The target was a RidA family protein from Chitinophagaceae.

Target sequence: MKRQFIVLVFSLLFSSCATKLNSVLNKQFIHVGSGYSKAVTVIANNVKTIYIAGLTGDGDDLETQTKSVFVNIKMELEAAGATLKDVVKMNTYIVNYQPGNIEIFRRVRKEILGETNMPASTVVGVQALAVANKIIEIEAVAVIQINKKN

Starting nanobody, numbered sequentially along the chain: QVQLQESGGGLVMTGGSLRLSCAVSGRTRFIFLMAWFRQAPGKEREFVSGMNLLRDDTYSADSVKDRFTISRDKTKNTVYLQMNSLKPEDTAVYYCAASRSLKVESLYRPSDYAYWGQGTQVTVSS

This is the structural model for those sequences.
């Protein structure tokens, strides 16, 4: 009688403590390379936040490289369970920025993302990127609500 | 390169349905638009329905938007055209096409598509 009652009370207290102790950030590292991951996800409270590394693309000019980098971002978002429509923040870095560069970038971005629910955005010029022959780099953050099944 | 192969055409009665398939092979990462066009004898190719592959947005000509639906199956690399309530004026050769363009206006222009299937005949009889 006393042992069974003590175990029951301890189980209730442990269950409450276990609930608080189980509030841990769930992290996943996607396409891990040397020194960085192309994407990192953080899950807390049924929200997944997705950090996309600064990515570059292929092509001979700004327009083609911009399209290529968006394809690469889309691929990483899909690996993380999201889409381009889920992007909330973008930072864009353009080598040797000129006024015409912003018009090319803005047009391609509009064609890819559409006209509604555009992400928060920064576009700046830089002297160089870490990878040779790249003229644009974009990093992004996406956020989705996840539904637990079962 | 990209190769497109249509199937699913044929003869059907007015009011009937058909589903066209476009198998995509060798597809490049820079194909952003896919569309169905049709060409009746003596007429120019005209836009039927199309899709932005990055956003999965779909577009249809006004004459078919209540009857035709474009879709795709990414796992089968296949684009479909579901055609319902078919009319004799829908009789044409139907073509699947793919483009490297992202411009919305390019969706409707045959000249902006670099890759074309061989076409499949759809005949709607009275």
């Amino acid at each position: 009688m006393k042992r069974q009652f003590i175990v029951l009370v301890f189980s209730l207290l442990f269950s409450s403590c276990a609930t608080k102790l189980n509030s841990v950030l769930n992290k996943q590292f996607i396409h891990v390379g040397s020194g960085y991951s192309k994407a990192v996800t953080v899950i807390a409270n049924n929200v997944k936040t997705i950090y996309i590394a600064g990515l570059t693309g292929d092509g001979d000019d700004l327009e083609t490289q911009t399209k290529s980098v968006f394809v690469n971002i889309k691929m990483e978002l899909e690996a993380a369970g999201a889409t381009l429509k889920d992007v909330v923040k973008m930072n864009t870095y353009i080598v040797n920025y000129q006024p015409g560069n912003i018009e090319i970038f803005r047009r391609v971005r509009k064609e890819i993302l559409g006209e509604t629910n555009m992400p928060a955005s920064t576009v700046v010029g830089v002297q160089a990127l870490a990878v040779a022959n790249k003229i644009i780099e974009i990093e992004a953050v996406a956020v989705i609500q996840i539904n637990k099944k079962n | 390169q990209v190769q497109l192969q249509e199937s699913g055409g044929g003869l059907v009665m007015t009011g009937g349905s058909l589903r066209l398939s476009c198998a995509v092979s060798g597809r490049t990462r820079f194909i952003f638009l896919m569309a169905w066009f049709r060409q009746a004898p003596g007429k120019e190719r005209e836009f039927v329905s199309g899709m932005n592959l990055l956003r999965d947005d779909t577009y249809s000509a006004d004459s078919v938007k209540d009857r035709f639906t474009i879709s795709r199956d990414k796992t089968k690399n296949t684009v479909y055209l579901q055609m319902n309530s078919l009319k004799p004026e829908d009789t044409a050769v139907y073509y699947c096409a793919a483009s490297r363009s992202l411009k919305v206006e390019s969706l409707y222009r045959p000249s902006d598509y670099a890759y074309w299937g061989q076409g499949t005949q759809v005949t709607v009889s009275s």

All structures and binding changes described here were computed, not measured.

The first variant, F32W/R55Y, was predicted to hurt binding. In the starting binder, F32 in CDR1 rested against target K67 and V71. R55 in CDR2 hydrogen-bonded to the target backbone at E111 and I112 and, through its own backbone, to K85. With larger or differently shaped rings at these positions, no reliable bound structure emerged, so neither change could be singled out. The starting sequence remained the working design.

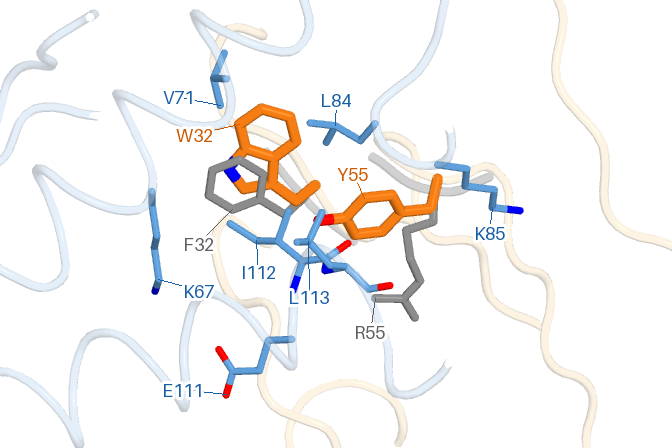
F32W/R55Y is overlaid on the earlier pose, with old side chains in gray, new ones in orange and target residues, including K67, V71, E111 and I112, in blue. Each close-up shows one of several predicted models, with close polar atoms joined by dashes; only those that persist from model to model count as bonds in the text.

With K103P in CDR3, the complex was expected to be more stable. The lysine had only grazed target E111, whereas proline settled against it. That closer fit, a stiffer loop or simply the removal of lysine could have been responsible. K103P was carried forward.

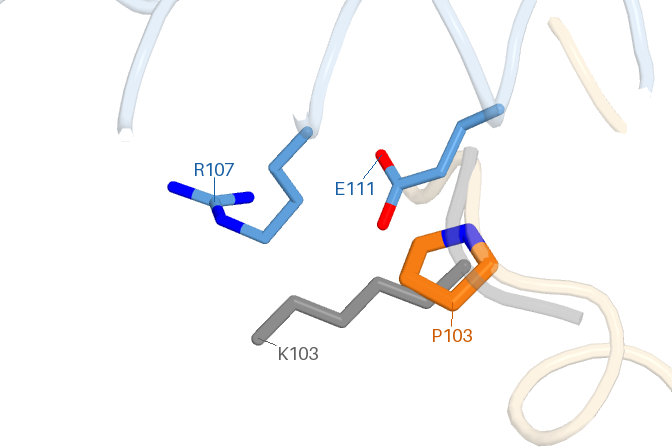
K103P is shown with target R107 and E111.

When the binder took on L54D in CDR2, its predicted engagement with the target was severely impaired. Leucine had lain against target K74 and I112, and the aspartate variant could not be placed with confidence. The nearby lysine might seem to invite an acid, but its long hydrocarbon stem, together with I112, probably made a greasy patch ill suited to a short, charged side chain. The change was dropped.

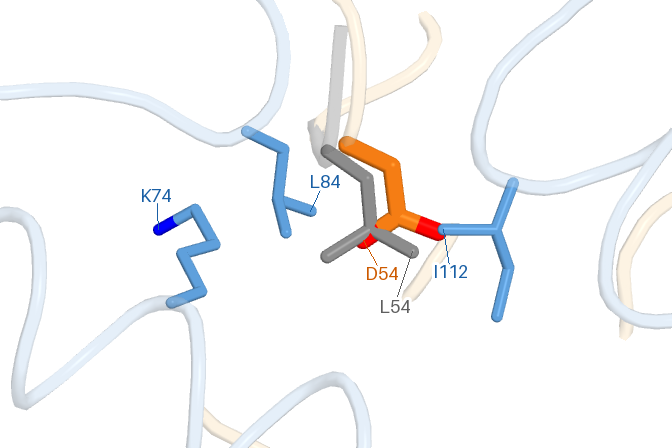
L54D is overlaid on the earlier pose beside target K74, L84 and I112.

According to the prediction, L54M made the binder much better at holding the target. Methionine kept leucine's contacts with target K74 and I112 and also reached F70, V71 and L84, while binder R55 gained contact with target G114. A longer, unbranched hydrophobic chain apparently fitted further in among these helical residues. L54M joined the working design.

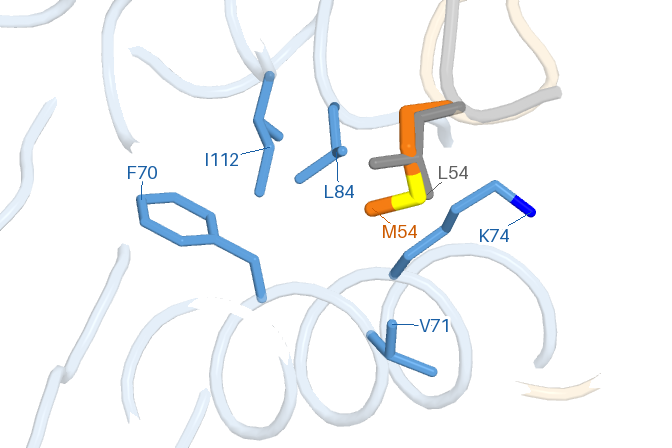
L54M is shown with target F70, V71, K74, L84 and I112.

The L102I/P103W pair in CDR3 seemed to weaken modelled binding. Isoleucine stayed against target K67 and E111 but traded I112 for V108. Tryptophan spread across target R107, V108 and E111, where proline had met only E111, and the backbone of binder V104 gained a hydrogen bond to E111. Losing I112 may have mattered, but these contacts did not clearly explain the decline. Neither change was kept.

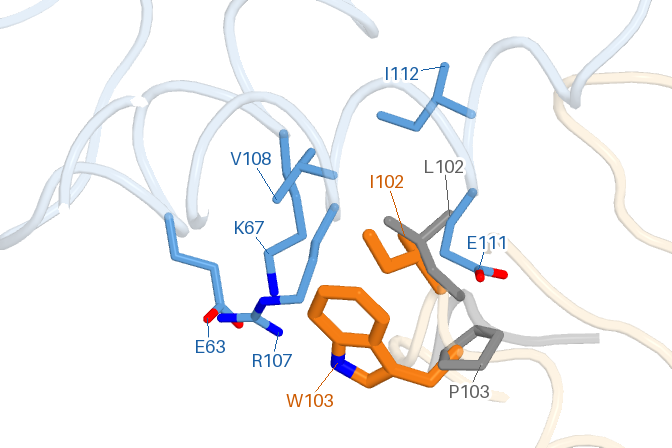
L102I/P103W is shown with target K67, R107, V108, E111 and I112.

Once the binder acquired F32L in CDR1, the computed complex was far less stable. Phenylalanine had covered target K67 and V71, and with leucine no convincing binding arrangement was found. Since leucine is also hydrophobic, the position probably depended on the ring's reach or flat shape. F32 stayed.

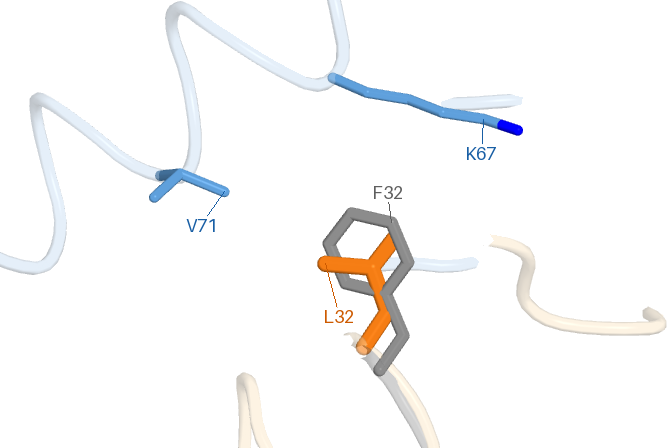
F32L is shown with target K67 and V71.

With F30L/N52H, spanning CDR1 and CDR2, predicted engagement was enhanced. F30 had pressed on target S68 and V71, while leucine only brushed those residues and T64. Histidine, like the asparagine before it, hardly reached target E111.

The new bonds appeared elsewhere. Binder R29 gained a hydrogen bond to the backbone of target S68, and binder R55 gained one to the backbone of target K110, plus a salt bridge with E111. Meanwhile, R55 stopped leaning on target I112 and L113, and binder M54 lost target L84. The loops may have settled into a better arrangement for the arginines, though neither change could claim that alone. Both entered the working design.

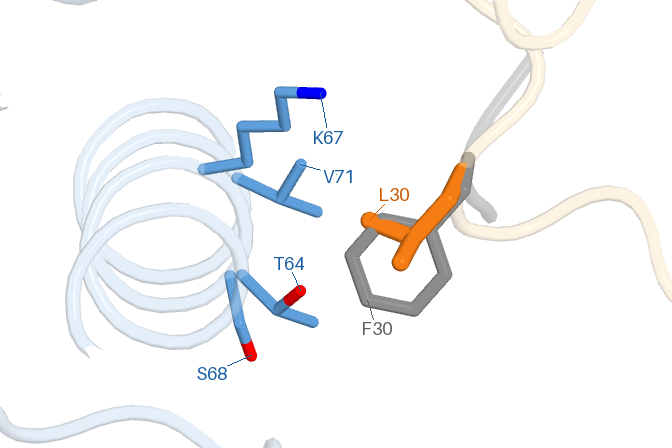
F30L is shown with target T64, K67, S68 and V71.

V104Y in CDR3 left the binder worse at holding the target in the prediction. Valine's backbone had hydrogen-bonded to target E111, but tyrosine made no lasting contact. Binder R55 also lost its salt bridge to E111 and its bond to the K110 backbone, though it regained contact with target I112. The bulky ring seemed to disturb the polar network around E111, and valine was retained.

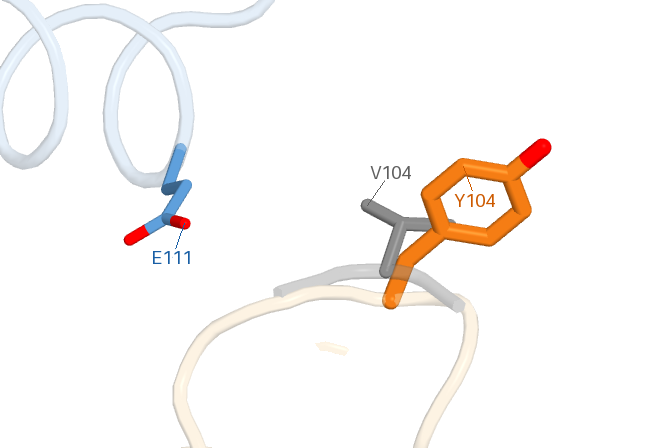
V104Y is shown with target E111.

The R29L/F32K changes in CDR1 were predicted to hurt badly. R29 had hydrogen-bonded to target S68 and N72 and leaned on V71, while F32 lay against K67 and V71. The variant yielded no trustworthy pose. Leucine cannot make arginine's side-chain hydrogen bonds, and lysine would bring a positive charge toward target K67, so either change could have contributed. Both were discarded.

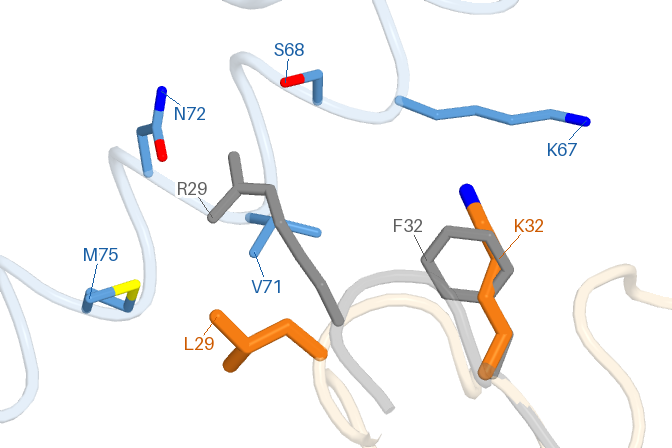
R29L/F32K is overlaid on the earlier pose beside target K67, S68, V71 and N72.

With L30M in CDR1, the complex was expected to be about as stable as before. Methionine sat against target K67 and S68, where leucine had only skimmed T64, S68 and V71. Closer contact brought no clear benefit, suggesting that packing at this position contributed little. The working design kept L30.

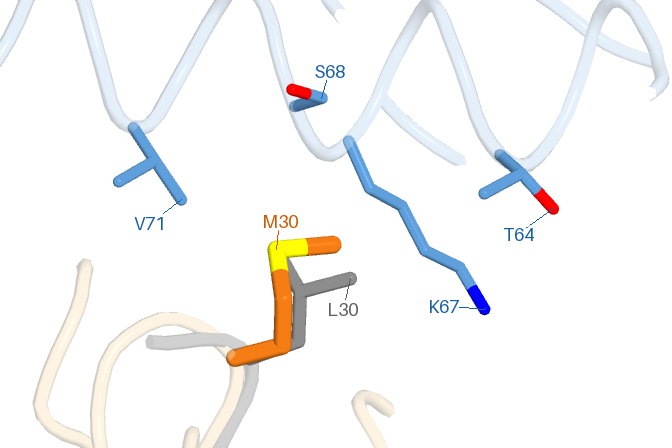
L30M is shown with target T64, K67, S68 and V71.

When the binder took on H52R/R55K in CDR2, its modelled engagement fell sharply. Position 52 remained only just in reach of target E111. Lysine at 55 rested on target I112 but made none of arginine's bonds to K85, K110 or E111. Binder D57 also lost its salt bridge with target K85, and binder R29 its bond to the S68 backbone. Positive charge alone probably could not replace arginine's forked set of hydrogen-bond donors, although H52R may have shared the blame. The pair was dropped.

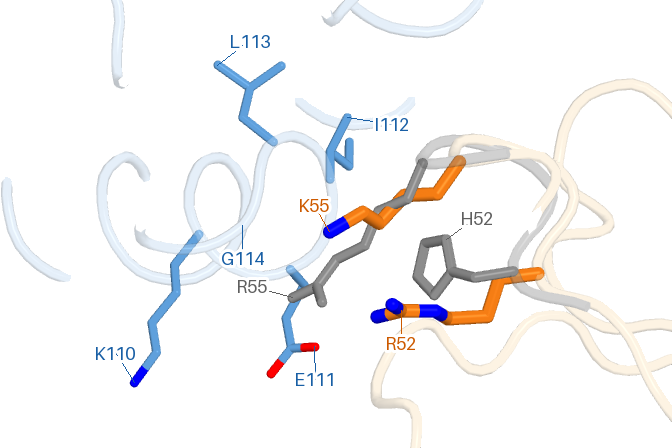
H52R/R55K is shown with target K110, E111, I112, L113 and G114.

According to the prediction, P103S in CDR3 made the binder neither noticeably better nor worse at holding the target. Serine had only glancing contact with target E111, where proline had fitted closely, and binder L102 lost touch with target V108. This suggested that the earlier gain from K103P owed more to removing lysine than to proline's packing or rigidity. P103 remained in place.

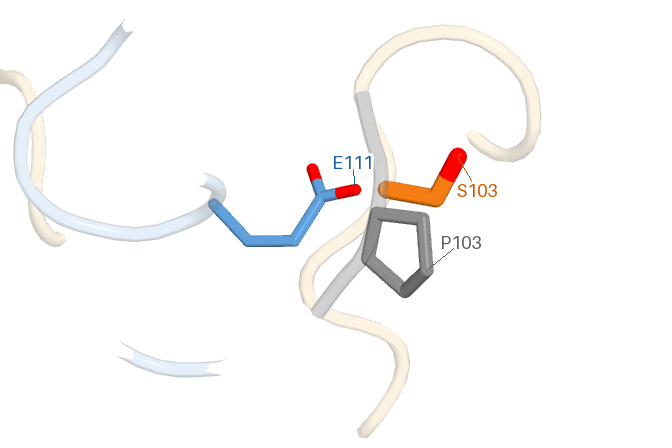
P103S is shown with target E111.

The L30I/R55Y pair seemed to do substantial harm to computed binding. L30 in CDR1 had touched the target only lightly, whereas R55 in CDR2 had bonded to target K85, K110 and E111. The variant's placement was too uncertain for new contacts to be read. Losing arginine was the likelier cause, but this pair did not isolate it, and the working design stayed as it was.

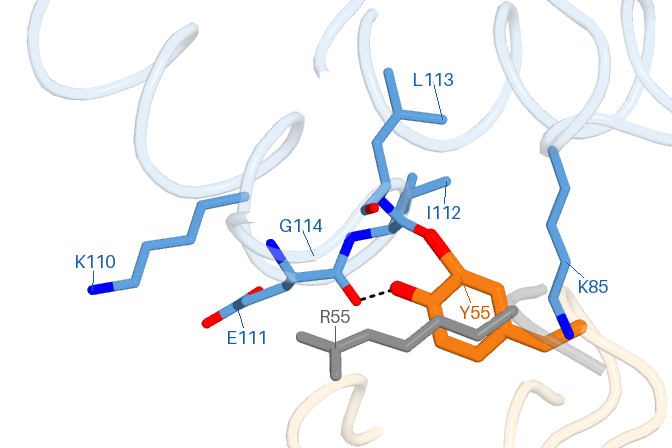
R55Y is shown with target K85, K110, E111 and I112.

After the binder acquired M54S/D57E in CDR2, the predicted complex was less stable. Serine touched target I112 and hydrogen-bonded to its backbone, but gave up methionine's contacts with F70, V71 and K74. Glutamate preserved the salt bridge to target K85 and added packing there, and binder R55 picked up target G114. The lost hydrophobic contact plausibly outweighed these gains, though the two changes were not separated. Neither was carried forward.

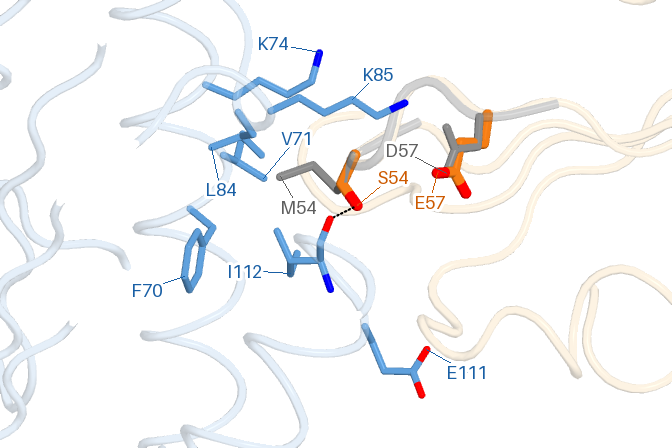
M54S/D57E is shown with target F70, V71, K74, K85 and I112.

With R55Y alone, predicted engagement was greatly impaired. The CDR2 tyrosine nestled against target L84, K85, I112 and L113 and hydrogen-bonded to the I112 backbone. Gone, however, were R55's salt bridge to E111 and its hydrogen bonds to K85, K110 and E111. Elsewhere, binder L30 gained packing against target S68, but R29 lost the S68 backbone and V71, and binder D56 lost its salt bridge to target K74. Aromatic packing apparently could not substitute for arginine's polar network, and R55 was retained.

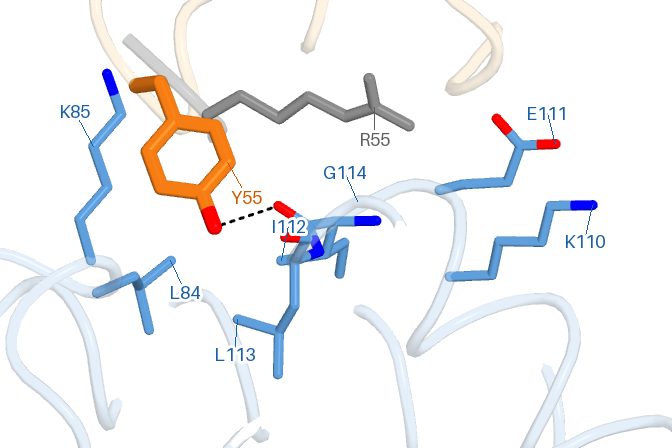
R55Y is shown with target L84, K85, K110, E111, I112 and L113.

The best design overall carried F30L/N52H/L54M/K103P. It had a confidently modelled interface and was predicted to bind far better than the starting nanobody.

Final sequence: QVQLQESGGGLVMTGGSLRLSCAVSGRTRLIFLMAWFRQAPGKEREFVSGMHLMRDDTYSADSVKDRFTISRDKTKNTVYLQMNSLKPEDTAVYYCAASRSLPVESLYRPSDYAYWGQGTQVTVSS

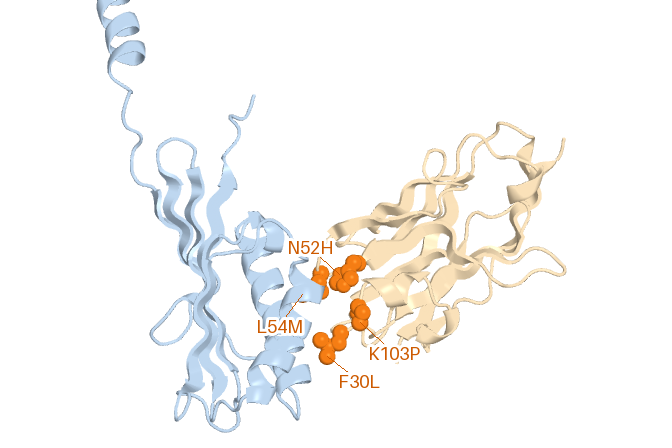
The whole final complex is shown with the target in pale blue, the binder in pale orange and the side chains that differ from the start as orange spheres.

Against this largely helical site, the predictions favored a hydrophobic center flanked by polar anchors. Binder position 54 did best with a long, flexible, nonpolar side chain, methionine, reaching target F70, V71, K74 and I112. Position 32 favored phenylalanine against target K67 and V71. Position 55 favored arginine, pairing with target E111 and bonding to the backbone at K110 and E111.

Around that core, binder R29 bonded to target S68 and N72, and the binder's acidic D56 and D57 met target K74 and K85. The binder's own framework K74 paired with target E78. In CDR3, L102 lay against target K67, V108, E111 and I112, while the V104 backbone bonded to E111. These supporting roles rested mainly on the modelled structure, since only V104 was changed on its own. There was more latitude at binder position 30, which accepted leucine or methionine, and at 103, which accepted proline or serine.

The predictions argued against aspartate at 54, leucine at 32 and tyrosine at 55 or 104. Paired changes also cast doubt on serine at 54, lysine at 55 and tryptophan at 103. Above all, they favored filling the hydrophobic patch at position 54 while keeping the polar network around target E111 intact.